# Refining a nanobody against an MBL fold metallo-hydrolase

The surface this nanobody covers, on an MBL fold metallo-hydrolase from Thermoproteota, runs from a loop with exposed backbone, across a helical patch rich in acidic side chains, to the C-terminal tail. All structures and binding outcomes here are computational predictions, and none has been measured.

Target sequence: MPKYFLRFVLGVLDTNTYLVYDSDSLDAVVIDVGGDPSEVLDWVRRLDLRVHAVLATHGHFDHVLGAGAVRRALGVPLYMHRDDVQVAEETLSWYSRAFGGDVGKLEVDYALAGDCTLRFGSLELHVIHTTGHTPGSVSIYVPDLQALFSGDTLFAGTVGRTDLPGGSERALAESIRKIFRTLPLDTYVHPGHGPSTTLRRELRANPFVEDALAEGAGAQDLEKP

Starting nanobody: EVQLVESGGGLVQAGGSLRLSCAASGFTIIGSAGYWYRQAPGKEREWVAAIYSDGSRLYADSVKGRFTISRDNSKNTVYLQMNSLKPEDTAVYYCNVHVNTPGYRKEAYWGQGTQVTVSS

Structure prediction before any mutation:
Amino acid sequence: MPKYFLRFVLGVLDTNTYLVYDSDSLDAVVIDVGGDPSEVLDWVRRLDLRVHAVLATHGHFDHVLGAGAVRRALGVPLYMHRDDVQVAEETLSWYSRAFGGDVGKLEVDYALAGDCTLRFGSLELHVIHTTGHTPGSVSIYVPDLQALFSGDTLFAGTVGRTDLPGGSERALAESIRKIFRTLPLDTYVHPGHGPSTTLRRELRANPFVEDALAEGAGAQDLEKP
Amino acid sequence: EVQLVESGGGLVQAGGSLRLSCAASGFTIIGSAGYWYRQAPGKEREWVAAIYSDGSRLYADSVKGRFTISRDNSKNTVYLQMNSLKPEDTAVYYCNVHVNTPGYRKEAYWGQGTQVTVSS
């Protein structure tokens, strides 16, 4: 089955928005709508895609800013992990005050509870709960693409910050270990920001991955303050 | 300018103690994780200890019970207290700090290293 994706750099933080689709069945999903979705919607129409869902890897405003617009324009449900619904409300409220926009309330149709597999026609999405950047962060693995849409958990050369409300250094490190424990090293990584990479490249060259894996060797012996 | 500077290394007899310091400038260590690594000649770099922003700590098995990682936010410094030193602890010790940056990502900073030599 030929699966593809298109990447759109949208919004004030240059968020990678992904349109993932099957060229034969025309089944599609949209991941992390970071701003004005007009170009995404143009490509949906141009390719005659059957979009089943909008998914957010996490609730920070720059990954959901255009999700409501896509939801309304295409009449499709929005998926997000339940632990980030409040993160989305709070960070969108902050965005509205900071930029004076009329963002409105984001409606989440399906609040995910943990690791799961979603099937949208021919598309199979393995949702992995990869908390740490936010409590409800997920990474979405698409086996047919051999690709992980990592949101803000794993980037080329770095990882997501963990000091904003609900973030956790130790949870992020465990999520990194979970990714490397679960997925092949030849997995492509398509992050929420910046360039694509592979798990093999990050294993070799990402100091945060090195630290997370080293910590895992001693994690059962954590000394609390 | 962002800098990490290790100090406190030197020559010590087996069974002795040293305290390493890793002083940060150009950024605050508040909210950061701190790490110590070491590299002996001809060997790969190995992790020694970590201290997280919440003050919890982890140690490699080879140093557990002998080394203590700590931090002083008012001095912007991470420490490694090394007790009961052995010749196999001889290495260059490196400090590493994970820093949250504005926006969405982290950066990692490394010091230049400080030599620890344990004589028998």

Numbering is sequential along each chain, not by an antibody scheme. The binder's CDR3 follows the target's Thr158–Asp163 loop, with Tyr104 and Lys106 pairing backbone to backbone. CDR1 and the framework face the target helix bearing Glu210, Asp211 and Glu215, while CDR2 reaches target Glu169, Arg170 and the tail. This design begins as the current lead.

## Trial 1: His98Tyr + Gly103Phe

Judged against the current lead, His98Tyr + Gly103Phe confers much weaker predicted binding. Tyr98 keeps histidine's contacts with target Phe208 and Asp211 and adds a hydrogen bond to the Pro207 backbone, but binder Ala108 loses its packing on that proline. Phe103 retains glycine's backbone bond to target Arg161. The larger tyrosine may crowd the helix, although neither change is isolated.

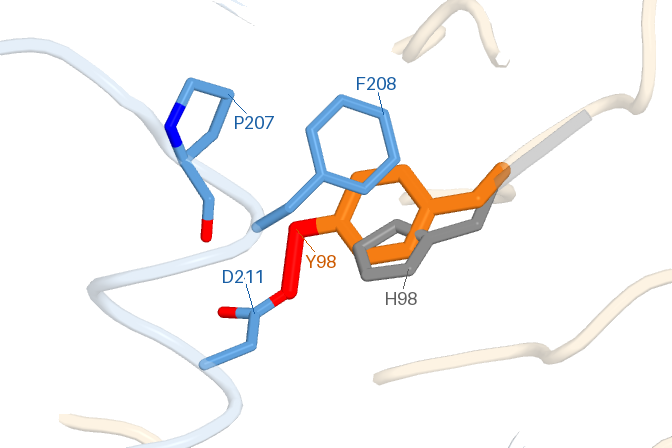
His98Tyr beside target Pro207, Phe208 and Asp211, with the old side chain gray, the new one orange and target residues blue. Here and below, any dashes link polar atoms that lie close in one sampled model; some don't hold up in repeat predictions, and the text doesn't count them.

## Trial 2: Gly103Phe + Arg105Phe

Should the binder carry Gly103Phe + Arg105Phe, its affinity is expected to hold about steady. Phe105 lies against target Phe155 and Thr158 as arginine does, suggesting that this contact needs no charge. Position 103 keeps its backbone bond. The lead is unchanged.

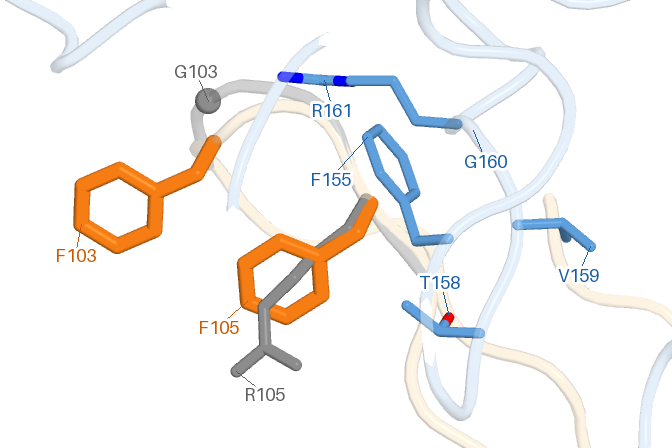
Arg105Phe and Gly103Phe with target Phe155 and Thr158–Arg161.

## Trial 3: Leu58Asn + Tyr59Thr + His98Tyr

With Leu58Asn + Tyr59Thr + His98Tyr, the binder is predicted to hold the target less firmly. The CDR2 changes give up packing on target Leu222 and Glu223 for a hydrogen bond from Asn58 to the Ala219 backbone. Binder Tyr35 loses its bond to target Glu215. Tyr98 again reaches target Pro207, again in a design that falls behind.

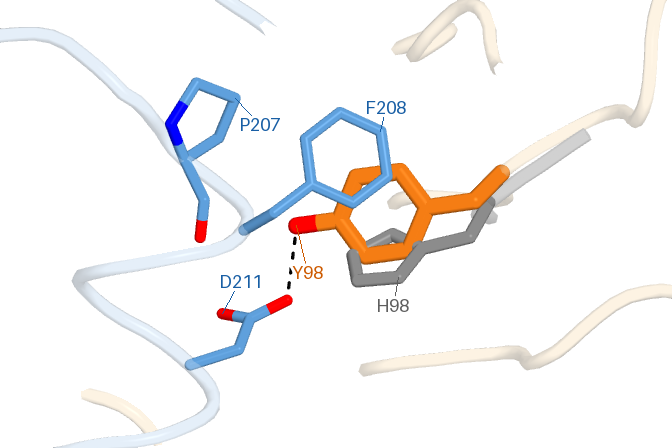
His98Tyr with target Pro207, Phe208 and Asp211.

## Trial 4: Gly55Phe + Asn100Lys

Relative to the current lead, Gly55Phe + Asn100Lys sharply diminishes computed binding. Phe55 rests on target Pro225 and Lys100 forms a salt bridge with target Asp163, but asparagine's hydrogen bond to the Thr162 backbone disappears. That bond may seat CDR3 better than a flexible charge pair can.

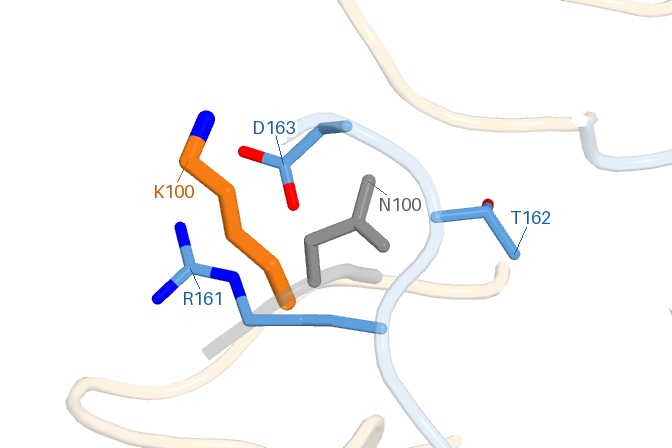
Asn100Lys with target Arg161, Thr162 and Asp163.

## Trial 5: Ser56Thr + His98Gln

If the binder carries Ser56Thr + His98Gln, its predicted affinity rises. In CDR2, Thr56 exchanges serine's packing on target Leu222 for a hydrogen bond to Arg170. Gln98 still meets target Phe208 and bonds to Asp211, but no longer packs against that aspartate, perhaps an easier fit than a ring. Both changes are carried forward.

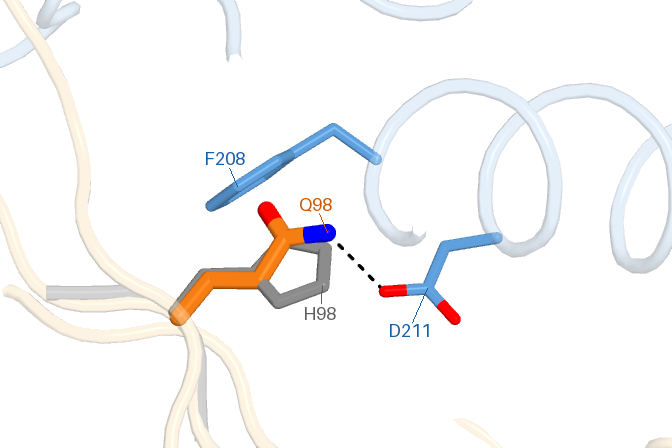
His98Gln with target Phe208 and Asp211.

## Trial 6: Gln98His + Arg105Ile

With Gln98His + Arg105Ile, the modelled grip weakens. Histidine again packs against target Asp211, Ile105 preserves the contacts with target Phe155 and Thr158, and framework Tyr37 loses its packing on target Glu210. This fits a preference for glutamine at 98, though the branched isoleucine could also be responsible.

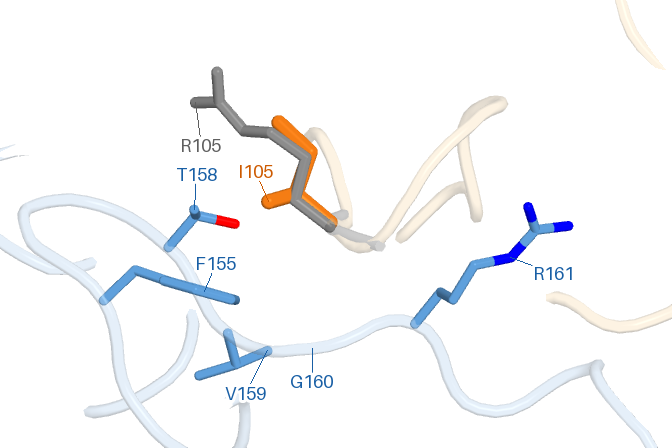
Arg105Ile with target Phe155 and Thr158–Arg161.

## Trial 7: Tyr59Leu + Lys106Val

Against the current lead, Tyr59Leu + Lys106Val confers far poorer predicted binding. No reliable pose emerges, so only the old contacts offer clues. Tyr59 merely grazes the tail, whereas Lys106 lies along target Val159–Thr162 and Phe208 and hydrogen-bonds to Thr162. Valine has neither that reach nor a polar tip.

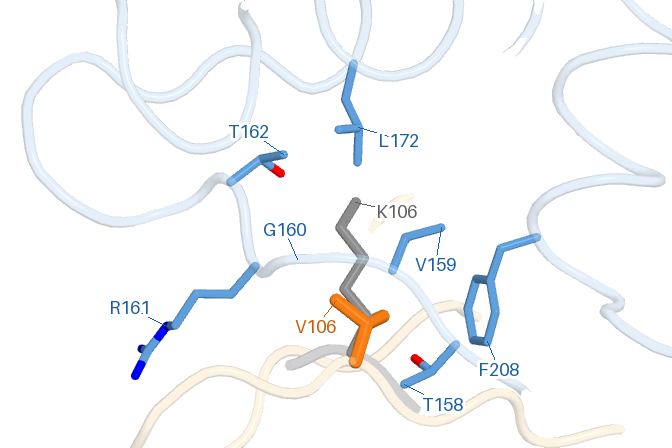
Lys106Val with target Thr158–Thr162, Leu172 and Phe208.

## Trial 8: Gly31Met + Thr56Leu + Lys106Leu

Should the binder carry Gly31Met + Thr56Leu + Lys106Leu, its expected affinity falls steeply. The pose is again uncertain. Gly31 has little contact to lose, but leucines cannot reproduce the side-chain bonds from Thr56 to target Arg170 or from Lys106 to target Thr162.

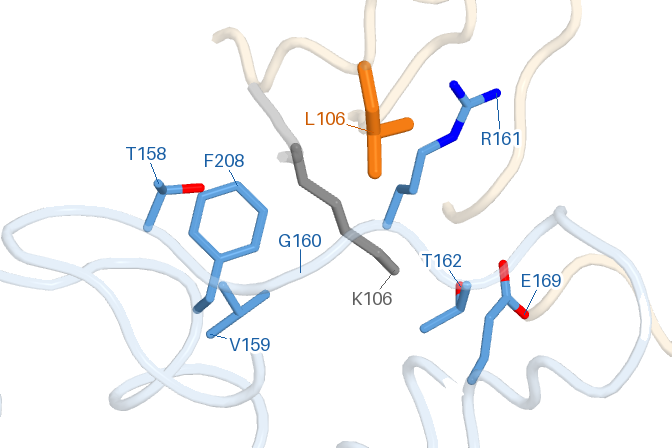
Lys106Leu, laid onto the earlier design's pose, with target Thr158–Thr162, Glu169 and Phe208.

## Trial 9: Thr56Val + Tyr59Asp

With Thr56Val + Tyr59Asp, the binder is predicted to hold about as firmly. Valine gives up the hydrogen bond to target Arg170, and Asp59 finds no lasting partner where tyrosine brushes the tail. Both positions look peripheral, and the current lead stays.

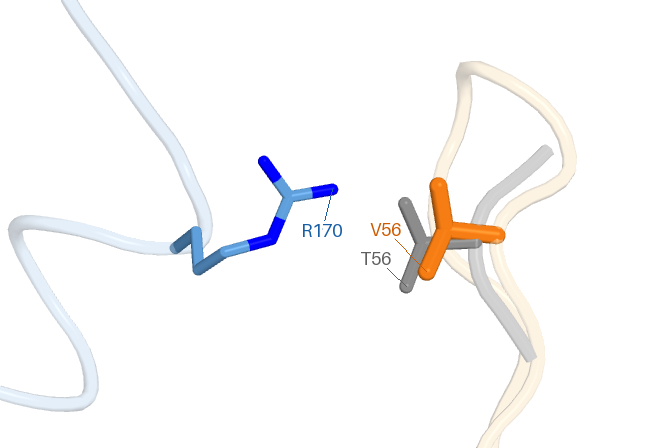
Thr56Val with target Arg170.

## Trial 10: Pro102Tyr + Tyr104Trp + Lys106Leu

Compared with the current lead, Pro102Tyr + Tyr104Trp + Lys106Leu greatly reduces computed binding. The binder cannot be placed with confidence. Tryptophan may be too large for tyrosine's place against target Phe155 and His193, but replacing Lys106 is the common thread in these unresolved complexes.

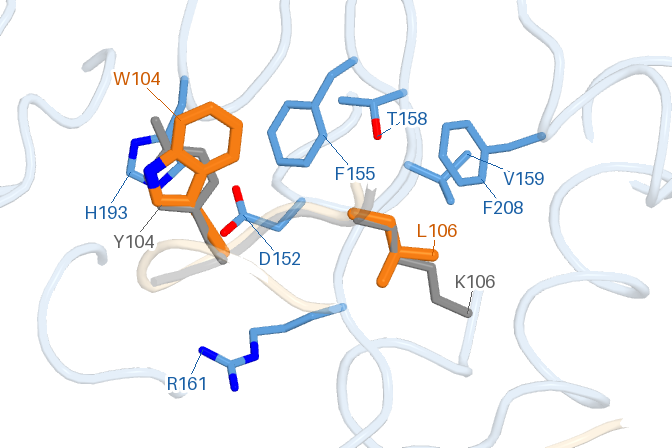
Lys106Leu and Tyr104Trp with target residues including Phe155, Arg161, His193 and Phe208.

## Trial 11: Ser53Lys + Tyr104Phe

If the binder carries Ser53Lys + Tyr104Phe, predicted affinity drops sharply. Lys53 keeps the backbone bond to target Glu169 but loses serine's side-chain bond, and no salt bridge replaces it. Phe104 preserves tyrosine's contacts. The serine hydroxyl seems the likelier loss, though the tyrosine hydroxyl may matter too.

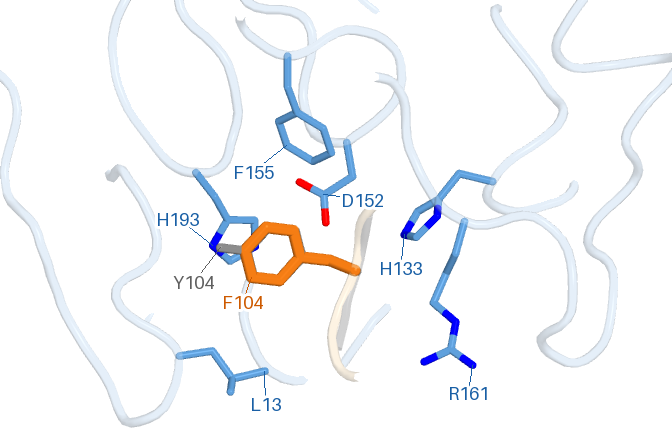
Tyr104Phe with target residues including Asp152, Phe155, Arg161 and His193.

## Trial 12: Tyr35Pro + Ser53Gly

With Tyr35Pro + Ser53Gly, the modelled hold is far weaker. Both hydroxyls go, and with them the side-chain bonds to target Glu215 and Glu169. Binder Tyr37, Trp47 and Ala108 also lose packing along the helix, suggesting that proline distorts the strand it sits in.

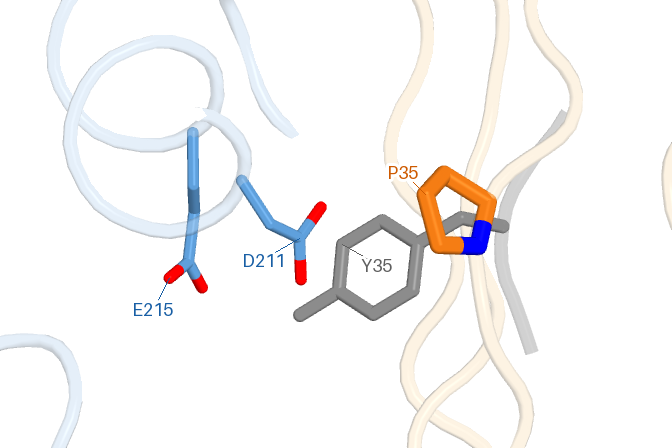
Tyr35Pro with target Asp211 and Glu215.

## Trial 13: Gly31Asn + Pro102Gly + Arg105Phe

Judged against the current lead, Gly31Asn + Pro102Gly + Arg105Phe confers improved predicted binding. In CDR1, Asn31 gains packing on target Asp163. Phe105 keeps the contacts with target Phe155 and Thr158, while Gly102, like proline, only skims Arg161. Hydrogen bonds from binder Thr56 and Thr101 are lost, so new packing or a more relaxed CDR3 may outweigh them. All three changes are kept.

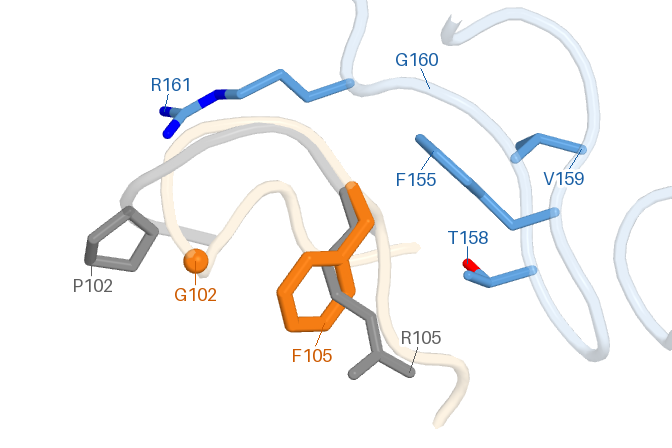
Arg105Phe and Pro102Gly with target Phe155 and Thr158–Arg161.

## Trial 14: Thr56Ser + Arg57Lys

Should the binder carry Thr56Ser + Arg57Lys, its affinity is expected to fall. Arg57 both packs and forms a salt bridge with target Glu223, whereas lysine makes no stable contact despite its matching charge. Thr56 has only a glancing contact to lose, which points to arginine's longer reach and broad guanidinium group.

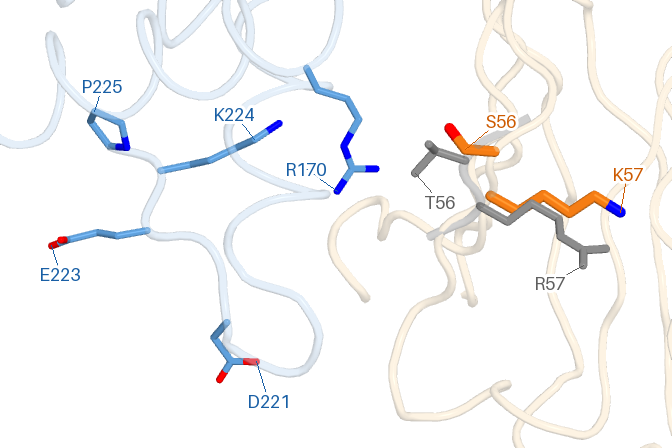
Thr56Ser and Arg57Lys with target Arg170, Asp221 and Glu223–Pro225.

## Trial 15: Leu58Ser + Gly102Tyr

With Leu58Ser + Gly102Tyr, the binder is predicted to hold much less firmly. Ser58 stays against target Glu215 and adds a hydrogen bond to it, while binder Tyr35 loses its own. Binder residues 101–103 gain backbone bonds to target Arg161. These contacts do not readily explain so large a loss, unless the Tyr35 bond is especially valuable.

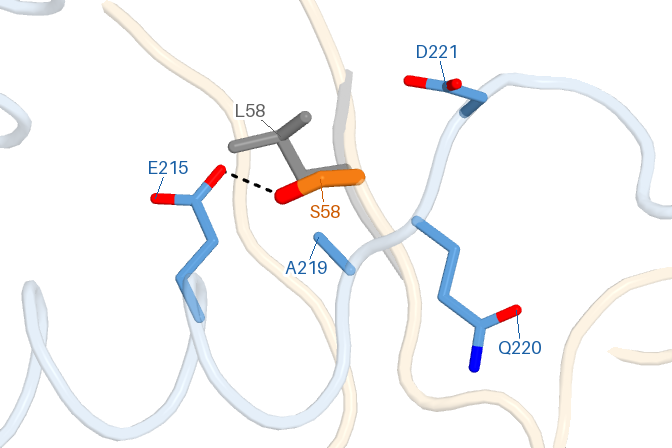
Leu58Ser with target Glu215 and Ala219–Asp221.

## Trial 16: Gly34Ala + Gly103Phe

Relative to the current lead, Gly34Ala + Gly103Phe strengthens computed binding. Where glycine only brushes target Arg161 and Leu164, Phe103 now reaches target Leu13, a hydrophobic contact absent from its earlier trials. The neighbouring Gly102 may permit this. Ala34 makes no persistent target contact but could steady CDR1. Both changes join the lead.

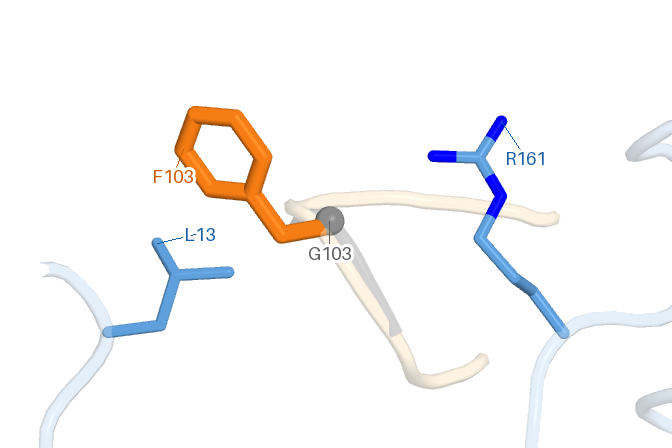
Gly103Phe with target Leu13 and Arg161.

## Trial 17: Tyr52Lys + Leu58Lys + Phe103Glu

If the binder carries Tyr52Lys + Leu58Lys + Phe103Glu, its predicted affinity falls a long way. Both lysines form salt bridges with target Glu215, but position 52 stops packing on target Arg170 and position 58 on Asp221. Glu103 scarcely meets target Leu13. Charge pairing apparently cannot repay the lost packing.

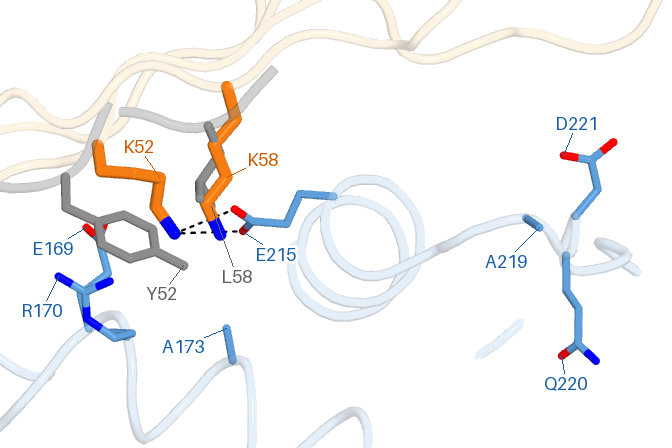
Tyr52Lys and Leu58Lys with target residues including Glu169, Arg170, Glu215 and Asp221.

## The final design

The best design comes from trial 16 and carries Gly31Asn + Gly34Ala + Ser56Thr + His98Gln + Pro102Gly + Gly103Phe + Arg105Phe. Its interface is confidently modelled, and its predicted binding is far better than the starting design's.

Final sequence: EVQLVESGGGLVQAGGSLRLSCAASGFTIINSAAYWYRQAPGKEREWVAAIYSDGTRLYADSVKGRFTISRDNSKNTVYLQMNSLKPEDTAVYYCNVQVNTGFYFKEAYWGQGTQVTVSS

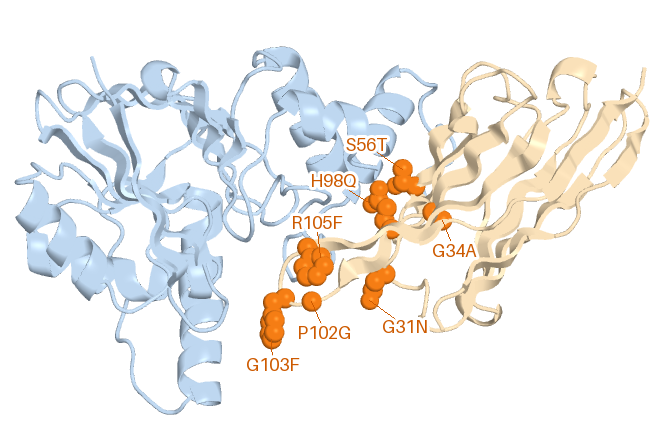
The final complex, with the target pale blue, the binder pale orange and side chains that differ from the start as orange spheres.

## What this target wants

Because the changes come in groups, each preference is an inference. The predictions favor a CDR3 paired with the target's Thr158–Asp163 loop, with a long, polar-tipped lysine at 106, amides at 98 and 100, and tyrosine at 104. Phenylalanine suits 105, and also 103 in a design with Gly102 and Ala34.

Toward the acidic helices, they favor hydroxyl donors: binder Tyr35 and Tyr52 for target Glu215, and binder Ser53 for target Glu169. Binder Leu58 supplies packing and Arg57 holds the tail, while 56 and 59 appear more tolerant.

They disfavor aliphatic replacements for Lys106, tyrosine at 98, proline at 35, and lysines at 52, 53, 58 or 100, however inviting the nearby acids look. On this surface, a new salt bridge or hydrogen bond seldom improves predicted binding when it displaces an existing contact.